# Tuning a nanobody against a halobacterial ArsR family regulator

Our target is an ArsR family transcriptional regulator from Halobacteria: MSTTEPDAELDGDSKTDDRGDGGDEWDRESGLSELPPSAKLVYKVLEYEAPLTQEGIAAESRLCSRTVRYALGKLEEQDLISSRACLEDARQSKYQLVDPETP

Our starting binder is a nanobody: EVQLLESGGGLVQPGGSLRLSCAASGRTSSAKLVGWFRQAPGKGREFVATIFIFGGRTYYGDSVKGRFTISRDNSKNTAYLQMNSLRAEDTAVYYCAAATSLRIRLGLPSQYNYWGQGTQVTVSS

The predicted pose of the binder on its target:
């Protein structure tokens, strides 16, 4: 059963997207345009505030824990984020965006 | 699978500007990033710039940072390279390239899966 996604938060690409043919063609073909708004919000939070635990993401995004876990799952499916165990508590993970190595 | 077609190259005076376009077609669903390399005569391919398809994060080579801007229009499957303050050393064939993974070394041409045919940029008086 899909988690109902909150629709109150601003989607990071709502003002700047080209809407010529109903969406982003590259994102649509790859399935990235199918990401729920909660996943786009979490991605944006991580862009500015990573690394964060799930609790940290919930605090910054104001999403509930279940919605954060759902959003992280969607981002992981697309290989947009990575995680590592917290040094302080190995039962928790810290999340960040996948970053290529620069030259 | 993915075809990349560059356009916008040409002859320009030093200090001038050009805008390159890279149109993608075919099975574009696998691309995660698109960018530009350039190759001057007798040299290897040099990393110029890359942009992520999702999220739009950008990266630049040191020699062009501050002068070149990469952007994309996902609805048109097109990436752009705005080149300002052009210098003679910017003379090269510019290649569009795309990769299917974000987990690459941006400066390594071998990690890019698709390439265009190139467009010539010549900066000369």
């Amino acid at each position: 059963m899909s988690t109902t996604e909150p629709d109150a938060e601003l989607d990071g690409d709502s003002k700047t997207d080209d809407r010529g043919d109903g969406g982003d063609e590259w994102d649509r073909e790859s399935g990235l345009s199918e990401l729920p708004p909660s996943a786009k919000l979490v991605y944006k939070v991580l862009e500015y505030e990573a690394p964060l635990t799930q609790e940290g993401i919930a605090a910054e995004s104001r999403l509930c824990s279940r919605t954060v876990r759902y959003a992280l799952g969607k981002l992981e499916e697309q290989d947009l984020i990575s995680s590592r165990a917290c040094l302080e508590d190995a039962r928790q993970s810290k999340y960040q965006l996948v970053d290529p190595e620069t030259p | 699978e993915v075809q990349l077609l560059e356009s916008g190259g040409g002859l320009v005076q030093p200090g001038g500007s050009l805008r390159l376009s890279c149109a993608a077609s075919g099975r574009t669903s696998s691309a995660k990033l698109v960018g530009w390399f350039r190759q001057a005569p007798g040299k290897g391919r040099e990393f110029v710039a890359t942009i992520f398809i999702f999220g739009g994060r950008t990266y630049y080579g040191d020699s062009v940072k501050g002068r070149f801007t990469i952007s994309r229009d996902n609805s048109k499957n097109t990436a752009y390279l705005q080149m300002n303050s052009l210098r003679a050393e910017d003379t090269a064939v510019y290649y569009c390239a795309a990769a299917t993974s974000l987990r690459i070394r941006l400066g390594l041409p071998s990690q890019y899966n698709y390439w265009g045919q190139g467009t010539q940029v010549t900066v000369s008086s």

Let's look at the site, numbering each chain sequentially rather than by an antibody scheme. The binder's CDR2 loop meets a largely hydrophobic patch around target Leu32, Tyr43 and Leu80. CDR3 follows the target's acidic, proline-containing tail, while CDR1 and nearby framework residues gather around target Trp26.

All structures and binding effects here are computed, so experiments might tell a different story. Each variant is built on the running best and compared with it.

## Ile53Trp and Leu106Arg

Binder Ile53 rests against target Trp26, while binder Leu106 touches target Pro100 and pairs backbones with Glu101. Per the model, these mutations probably impair recognition severely. No reliable pose emerges. Added bulk or added charge could be responsible, and we keep the starting design.

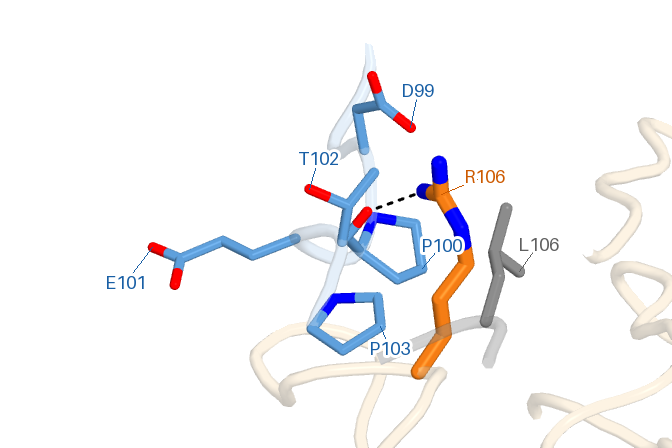
Leu106Arg is shown near target residues Asp99 to Pro103, with the old side chain gray, the new one orange and the target blue. These views use one predicted model apiece and draw its polar contacts as dashes; the text goes by what most predictions agree on, which may be fewer bonds.

## Phe54Lys and Tyr59Phe

Binder Phe54 nestles among target Leu32, Leu35, Lys40, Tyr43 and Leu80. Binder Tyr59 hydrogen-bonds to target Asp99 and touches Pro100 and Thr102. Predicted affinity for this pair is badly compromised. The binder has no dependable placement, perhaps because lysine brings charge into a greasy patch, although the tyrosine hydroxyl is gone too.

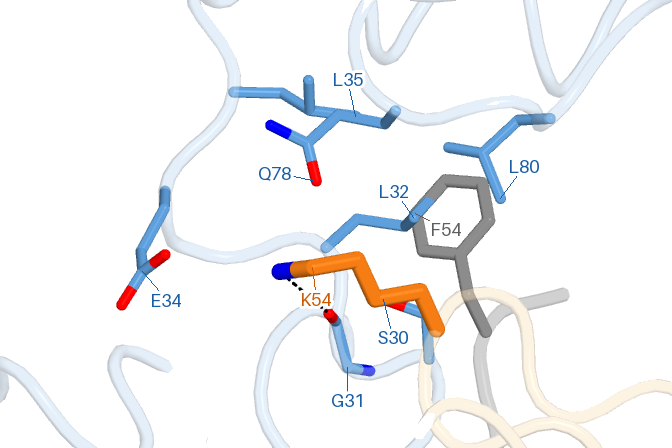
Phe54Lys appears with target Leu32, Leu35 and Leu80.

## Phe54Asp and Leu106Ile

Here we replace the same binder ring, along with the leucine on target Pro100. Binding is expected to fall far below the running best. The model cannot settle on a complex. Burying a carboxylate is costly, and isoleucine's branching might also disturb the backbone pairing.

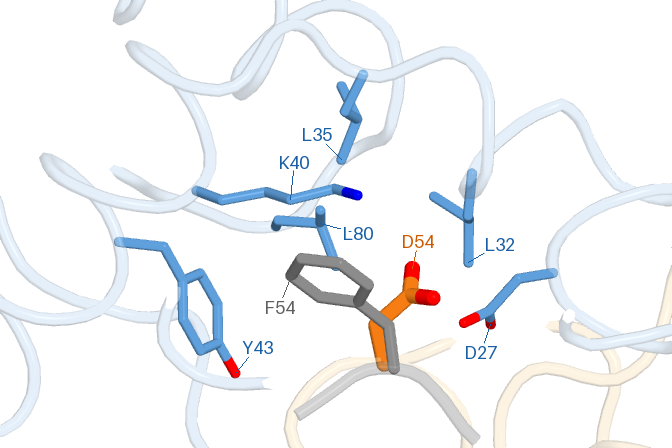
Phe54Asp is overlaid on the earlier pose, among target Leu32, Tyr43 and Leu80.

## Phe54Leu and Leu102Ala

Both binder side chains shrink: Phe54 in the hydrophobic patch, and Leu102, which reaches from CDR3 to target Val98. On this pairing, predicted binding suffers greatly. We get no trustworthy contacts. Lost hydrophobic surface is a possible cause, but this variant cannot tell us which position matters.

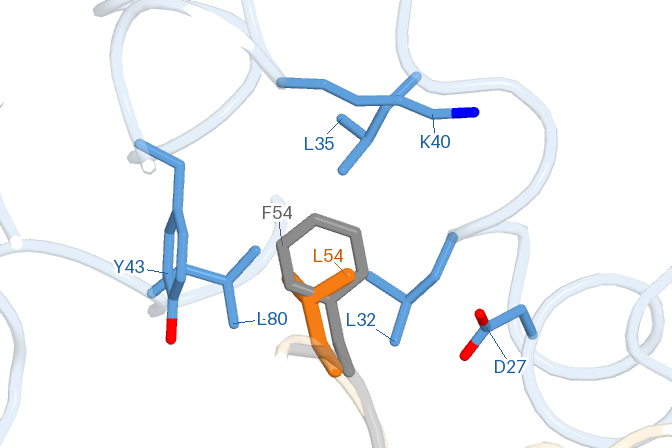
Phe54Leu is set into the earlier pose beside target Leu32, Leu35 and Tyr43.

## Ser30Arg

Binder Ser30, in CDR1, has no stable contact with the target. Modelled binding with Ser30Arg holds about level. The arginine finds no lasting partner either, which may explain the tie, although binder Asn74 loses a backbone hydrogen bond to target Glu25. The starting design remains the running best.

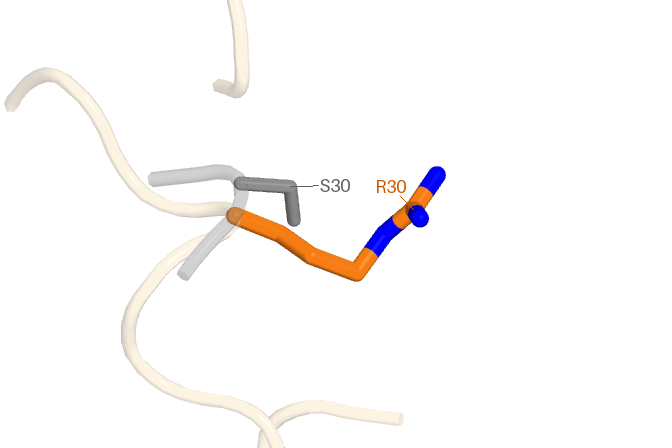
Ser30Arg has no target residue close enough to draw.

## Gly55Ser and Leu106Phe

Binder Gly55, in CDR2, grazes target Tyr43, and binder Leu106 lies on target Pro100. The model says that enlarging both probably does severe harm to recognition. No convincing arrangement is found. The loop may need glycine's flexibility, or phenylalanine may crowd the target's tail.

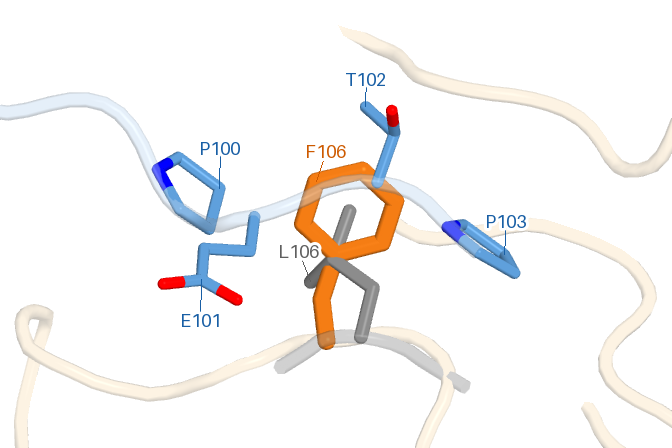
Leu106Phe is overlaid on the earlier pose, along target Pro100 to Pro103.

## Ile53Val and Arg105Pro

Binder Ile53 touches target Trp26, and binder Arg105, in CDR3, forms a salt bridge with target Glu101. Predicted affinity here is compromised.

Val53 has no steady contact, and Pro105 touches Glu101 without pairing charges. The binder shifts: among other changes, its Lys32 gains a salt bridge to target Asp79, while its Arg57 loses one to target Asp99. Proline's rigidity and lack of charge are plausible causes, though neither mutation is isolated.

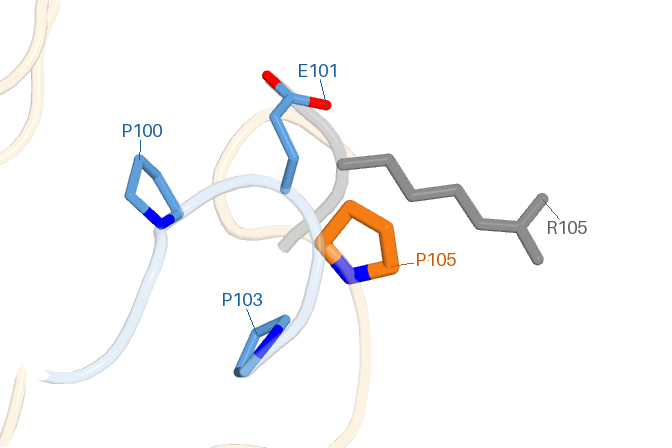
Arg105Pro is shown with target Pro100, Glu101 and Pro103.

## Arg57Gly and Arg103Tyr

Binder Arg57, in CDR2, and Arg103, in CDR3, form salt bridges with target Asp99 and Asp79, respectively. With both replaced, binding is expected to drop steeply from the running best. The pose becomes uncertain, plausibly because two charges that complement this acidic surface have gone.

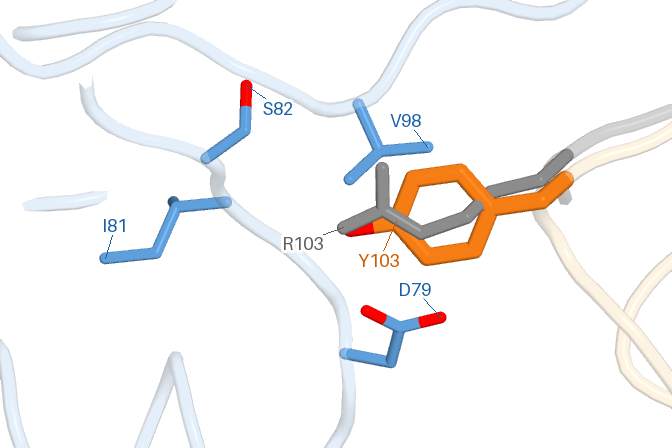
Arg103Tyr is placed on the earlier pose near target Asp79 and Val98.

## Arg57Gln and Leu102Ile

Besides its salt bridge, binder Arg57 leans on target Leu97, while binder Leu102 meets target Val98. Computed binding suffers heavily, and no clear pose remains. Glutamine cannot supply arginine's charge, and isoleucine changes the packing shape, so either could contribute.

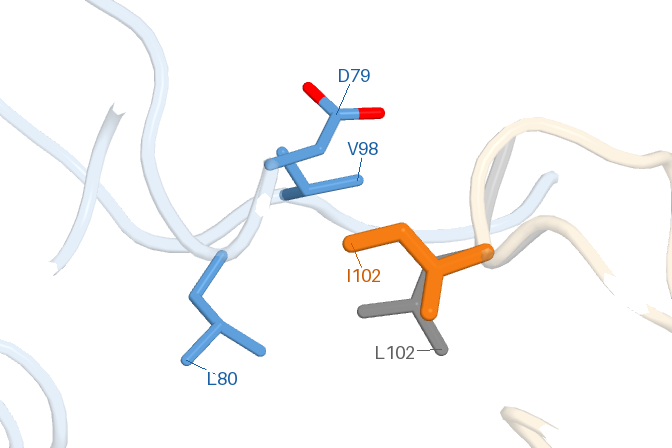
Leu102Ile is overlaid on the earlier pose beside target Asp79, Leu80 and Val98.

## Ile53Lys and Leu102Tyr

Binder Ile53 and Leu102 make nonpolar contacts with target Trp26 and Val98, respectively. Predicted binding with these mutations worsens sharply. Without a credible complex, we can only suspect that lysine's charge or tyrosine's size fits poorly.

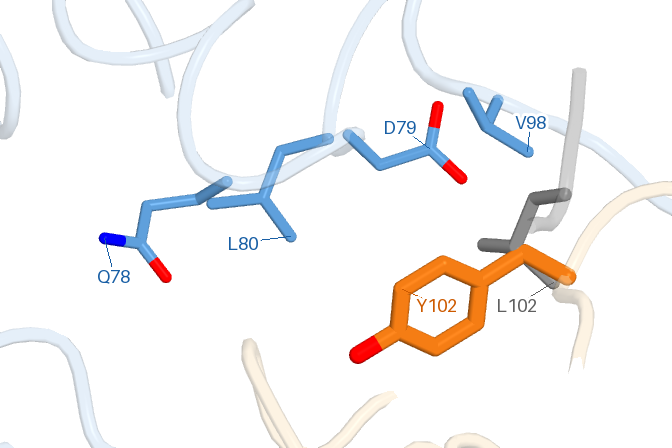
Leu102Tyr appears with target Gln78, Asp79, Leu80 and Val98.

## Phe54Trp and Tyr59Arg

We return to binder Phe54 in the hydrophobic patch and Tyr59 against the target's tail. Per the model, this pair probably impairs recognition.

The binder adopts a different pose. Its Trp54 makes a backbone hydrogen bond with target Glu34. Its Arg59 forms a salt bridge with target Asp27 and a hydrogen bond with target Ser30, but presses against the like-charged target Arg19. These contacts apparently cannot make up for the original ones.

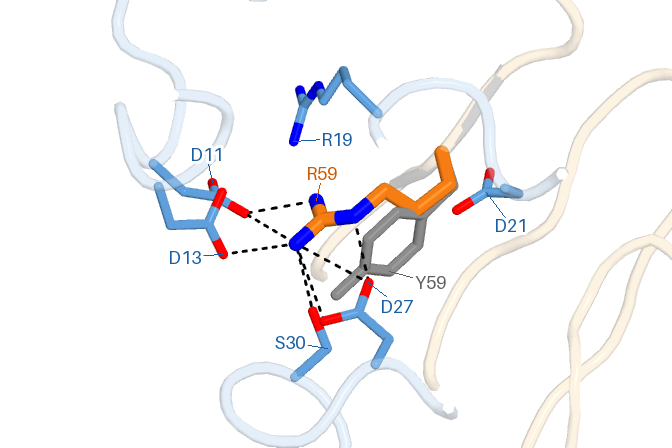
Tyr59Arg is shown near target Arg19, Asp27 and Ser30, with the old binder laid onto the new pose.

## Ile53Lys and Arg105Tyr

Binder Ile53 sits against target Trp26, and binder Arg105 pairs with target Glu101. The variant's predicted affinity is severely compromised, and its placement is unresolved. Adding charge at a nonpolar contact and removing it from a salt bridge could both hurt.

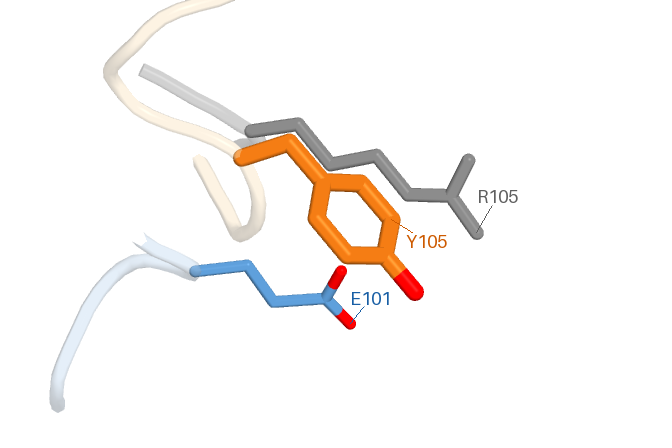
Arg105Tyr is set into the earlier pose beside target Glu101.

## Ser30Arg and Ile53Val

Still working from the starting design, we change binder Ser30, which lacks a steady partner, and Ile53, on target Trp26. Binding is expected to increase relative to the running best, and we carry both mutations forward.

Binder Arg30 brushes target Glu29 and Ser30, while binder Val53 contacts target Trp26 and Asp27. Some contacts disappear, including the hydrogen bond from binder Tyr59 to target Asp99. Since Ser30Arg alone makes little difference, the smaller valine may improve the fit, by itself or together with the arginine.

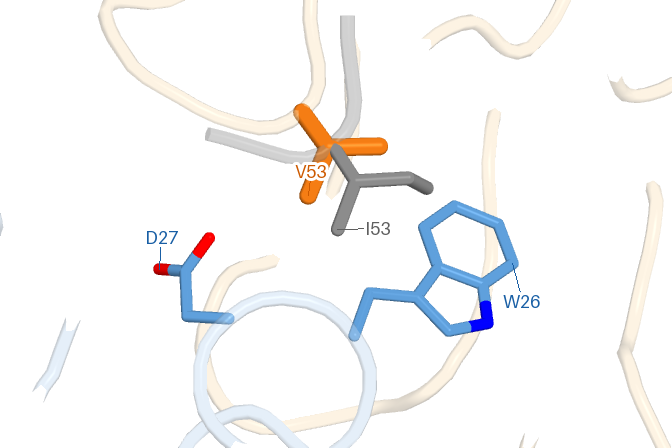
Ile53Val is shown with target Trp26 and Asp27.

## Phe54Leu

Binder Phe54 now touches target Leu32, Leu35, Tyr43 and Leu80. With leucine there, predicted binding improves, and this becomes the running best.

Leu54 keeps only Tyr43 as a packing partner, but binder Val53 now reaches target Leu32, and binder Lys32 reaches target Leu80. A smaller hydrophobic residue may let its neighbors settle in. That casts suspicion on Leu102Ala in the earlier pairing, although the background has changed too.

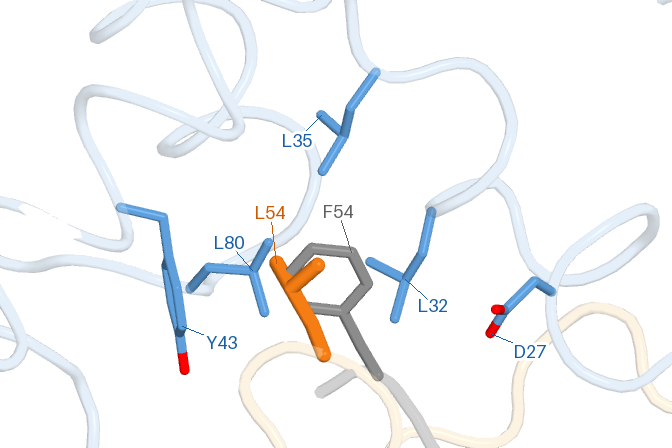
Phe54Leu appears among target Leu32, Leu35, Tyr43 and Leu80.

## Arg30Asn and Gly55Lys

Binder Arg30 skims target Glu29 to Gly31, and binder Gly55 lightly touches target Tyr43 and Glu47. Modelled binding with this pair worsens greatly. No reliable pose survives, despite the acidic partner near the lysine. Position 55 may have little room for a side chain, but we cannot clear Arg30Asn.

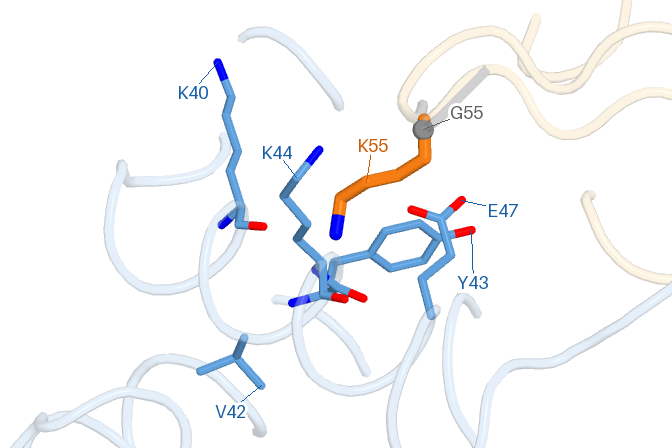
Gly55Lys is overlaid on the earlier pose near target Lys40, Tyr43, Lys44 and Glu47.

## Arg103Trp

Binder Arg103 lies against target Val98 and forms a salt bridge with target Asp79. According to the model, tryptophan probably impairs recognition severely. The binder finds no secure position, and this time a single mutation is responsible. A bulky, neutral ring presumably cannot stand in for a flexible, charged side chain.

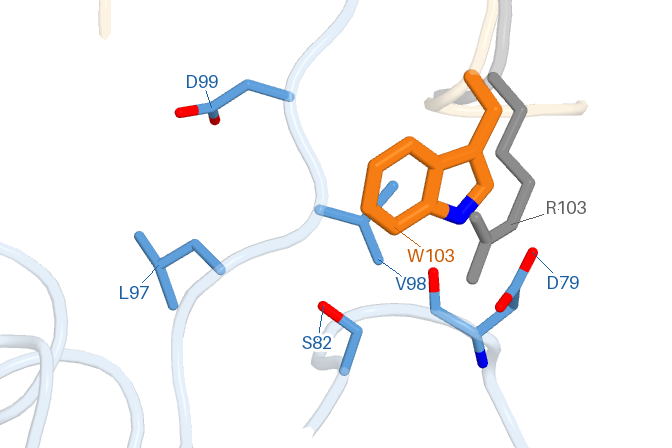
Arg103Trp is placed on the earlier pose beside target Asp79, Ser82 and Val98.

## Ser110Gly and Tyr112Trp

Binder Ser110 and Tyr112 lie in CDR3, and neither has a lasting target contact. Predicted affinity is improved, so both mutations join the running best. The new residues make no steady contact either, so the contacts do not explain the gain. An effect on loop shape is one possibility.

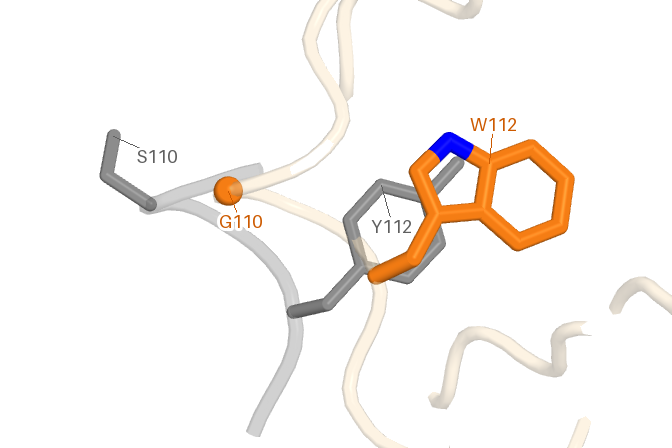
Ser110Gly and Tyr112Trp have no target residue near enough to draw.

## Phe52Trp and Leu54Arg

In the binder's CDR2, Phe52 rests on target Pro100 and Leu54 on target Tyr43. Binding is expected to decrease sharply relative to the running best.

Trp52 keeps its contact and Arg54 lies against target Leu32 and Leu80, but the pose shifts. Binder Val53 leaves target Leu32, and binder Arg57 loses the hydrogen bond to target Tyr43 and salt bridge to Glu47 that it has in the running best. Charge among the leucines, or the larger ring, may displace the loop.

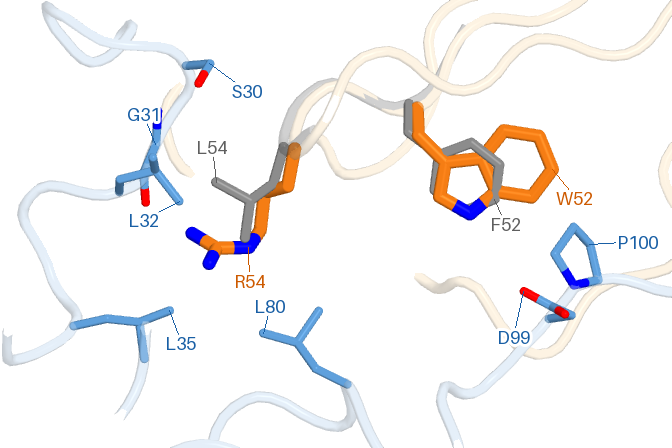
Leu54Arg and Phe52Trp are shown with target Leu32, Leu80 and Pro100, the old binder laid onto the new pose.

## Thr28His and Leu33Trp

In the binder's CDR1, Thr28 grazes target Ser30 and Leu33 just reaches target Pro100. For this pair, predicted binding suffers greatly.

His28 only brushes target Glu29, while Trp33 packs against Pro100. In the shifted pose, binder Phe52 moves from Pro100 to target Tyr43 and Leu80, and binder Lys32 loses target Gln78 and Leu80. The tryptophan may be pushing Phe52 out of its place.

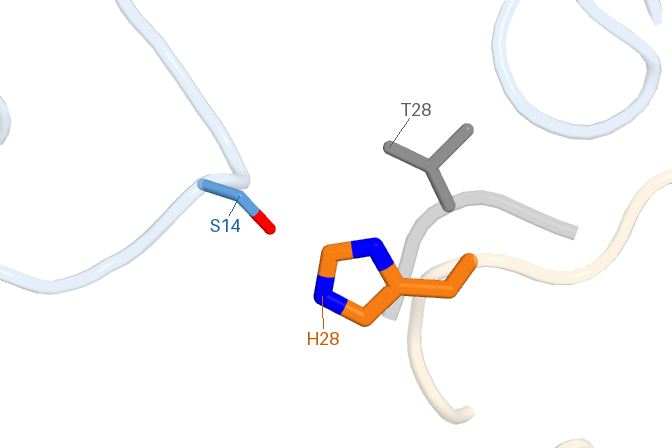
Thr28His appears with target Ser14, the old binder laid onto the new pose.

## What this target wants from a binder

Our overall best carries Ser30Arg, Ile53Val, Phe54Leu, Ser110Gly and Tyr112Trp, and is predicted to bind far better than the start: EVQLLESGGGLVQPGGSLRLSCAASGRTSRAKLVGWFRQAPGKGREFVATIFVLGGRTYYGDSVKGRFTISRDNSKNTAYLQMNSLRAEDTAVYYCAAATSLRIRLGLPGQWNYWGQGTQVTVSS

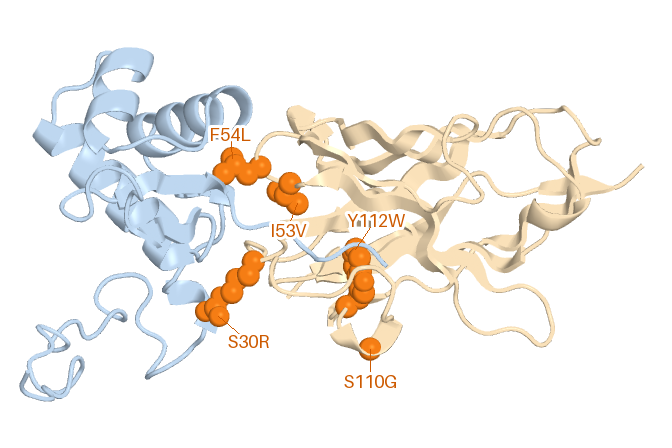
The final complex shows the target in pale blue and the binder in pale orange, with mutated side chains as orange spheres.

The predictions favor modest hydrophobic side chains at binder positions 53 and 54, with valine on target Leu32 and leucine on target Tyr43. Nearby, binder Arg30 rests on target Trp26, and binder Lys32 hydrogen-bonds to the backbone of target Gln78.

They also favor binder arginines facing the target's acids: Arg57 with Glu47 and Asp99, Arg105 with Glu101 and, most clearly, Arg103 with Asp79. Along the tail, binder Phe52, Tyr59 and Leu106 cover target Pro100, binder Leu102 meets target Leu80 and Val98, and binder Ile104 and Leu106 pair backbones with target Glu101. Binder Gly110 and Trp112 are favored together, without steady target contact.

The predictions argue against charge at binder positions 53 and 54, against removing the salt-bridging arginines, and against extra bulk at position 55 or around target Pro100. Most of those warnings come from paired mutations, so they are less certain for any one residue.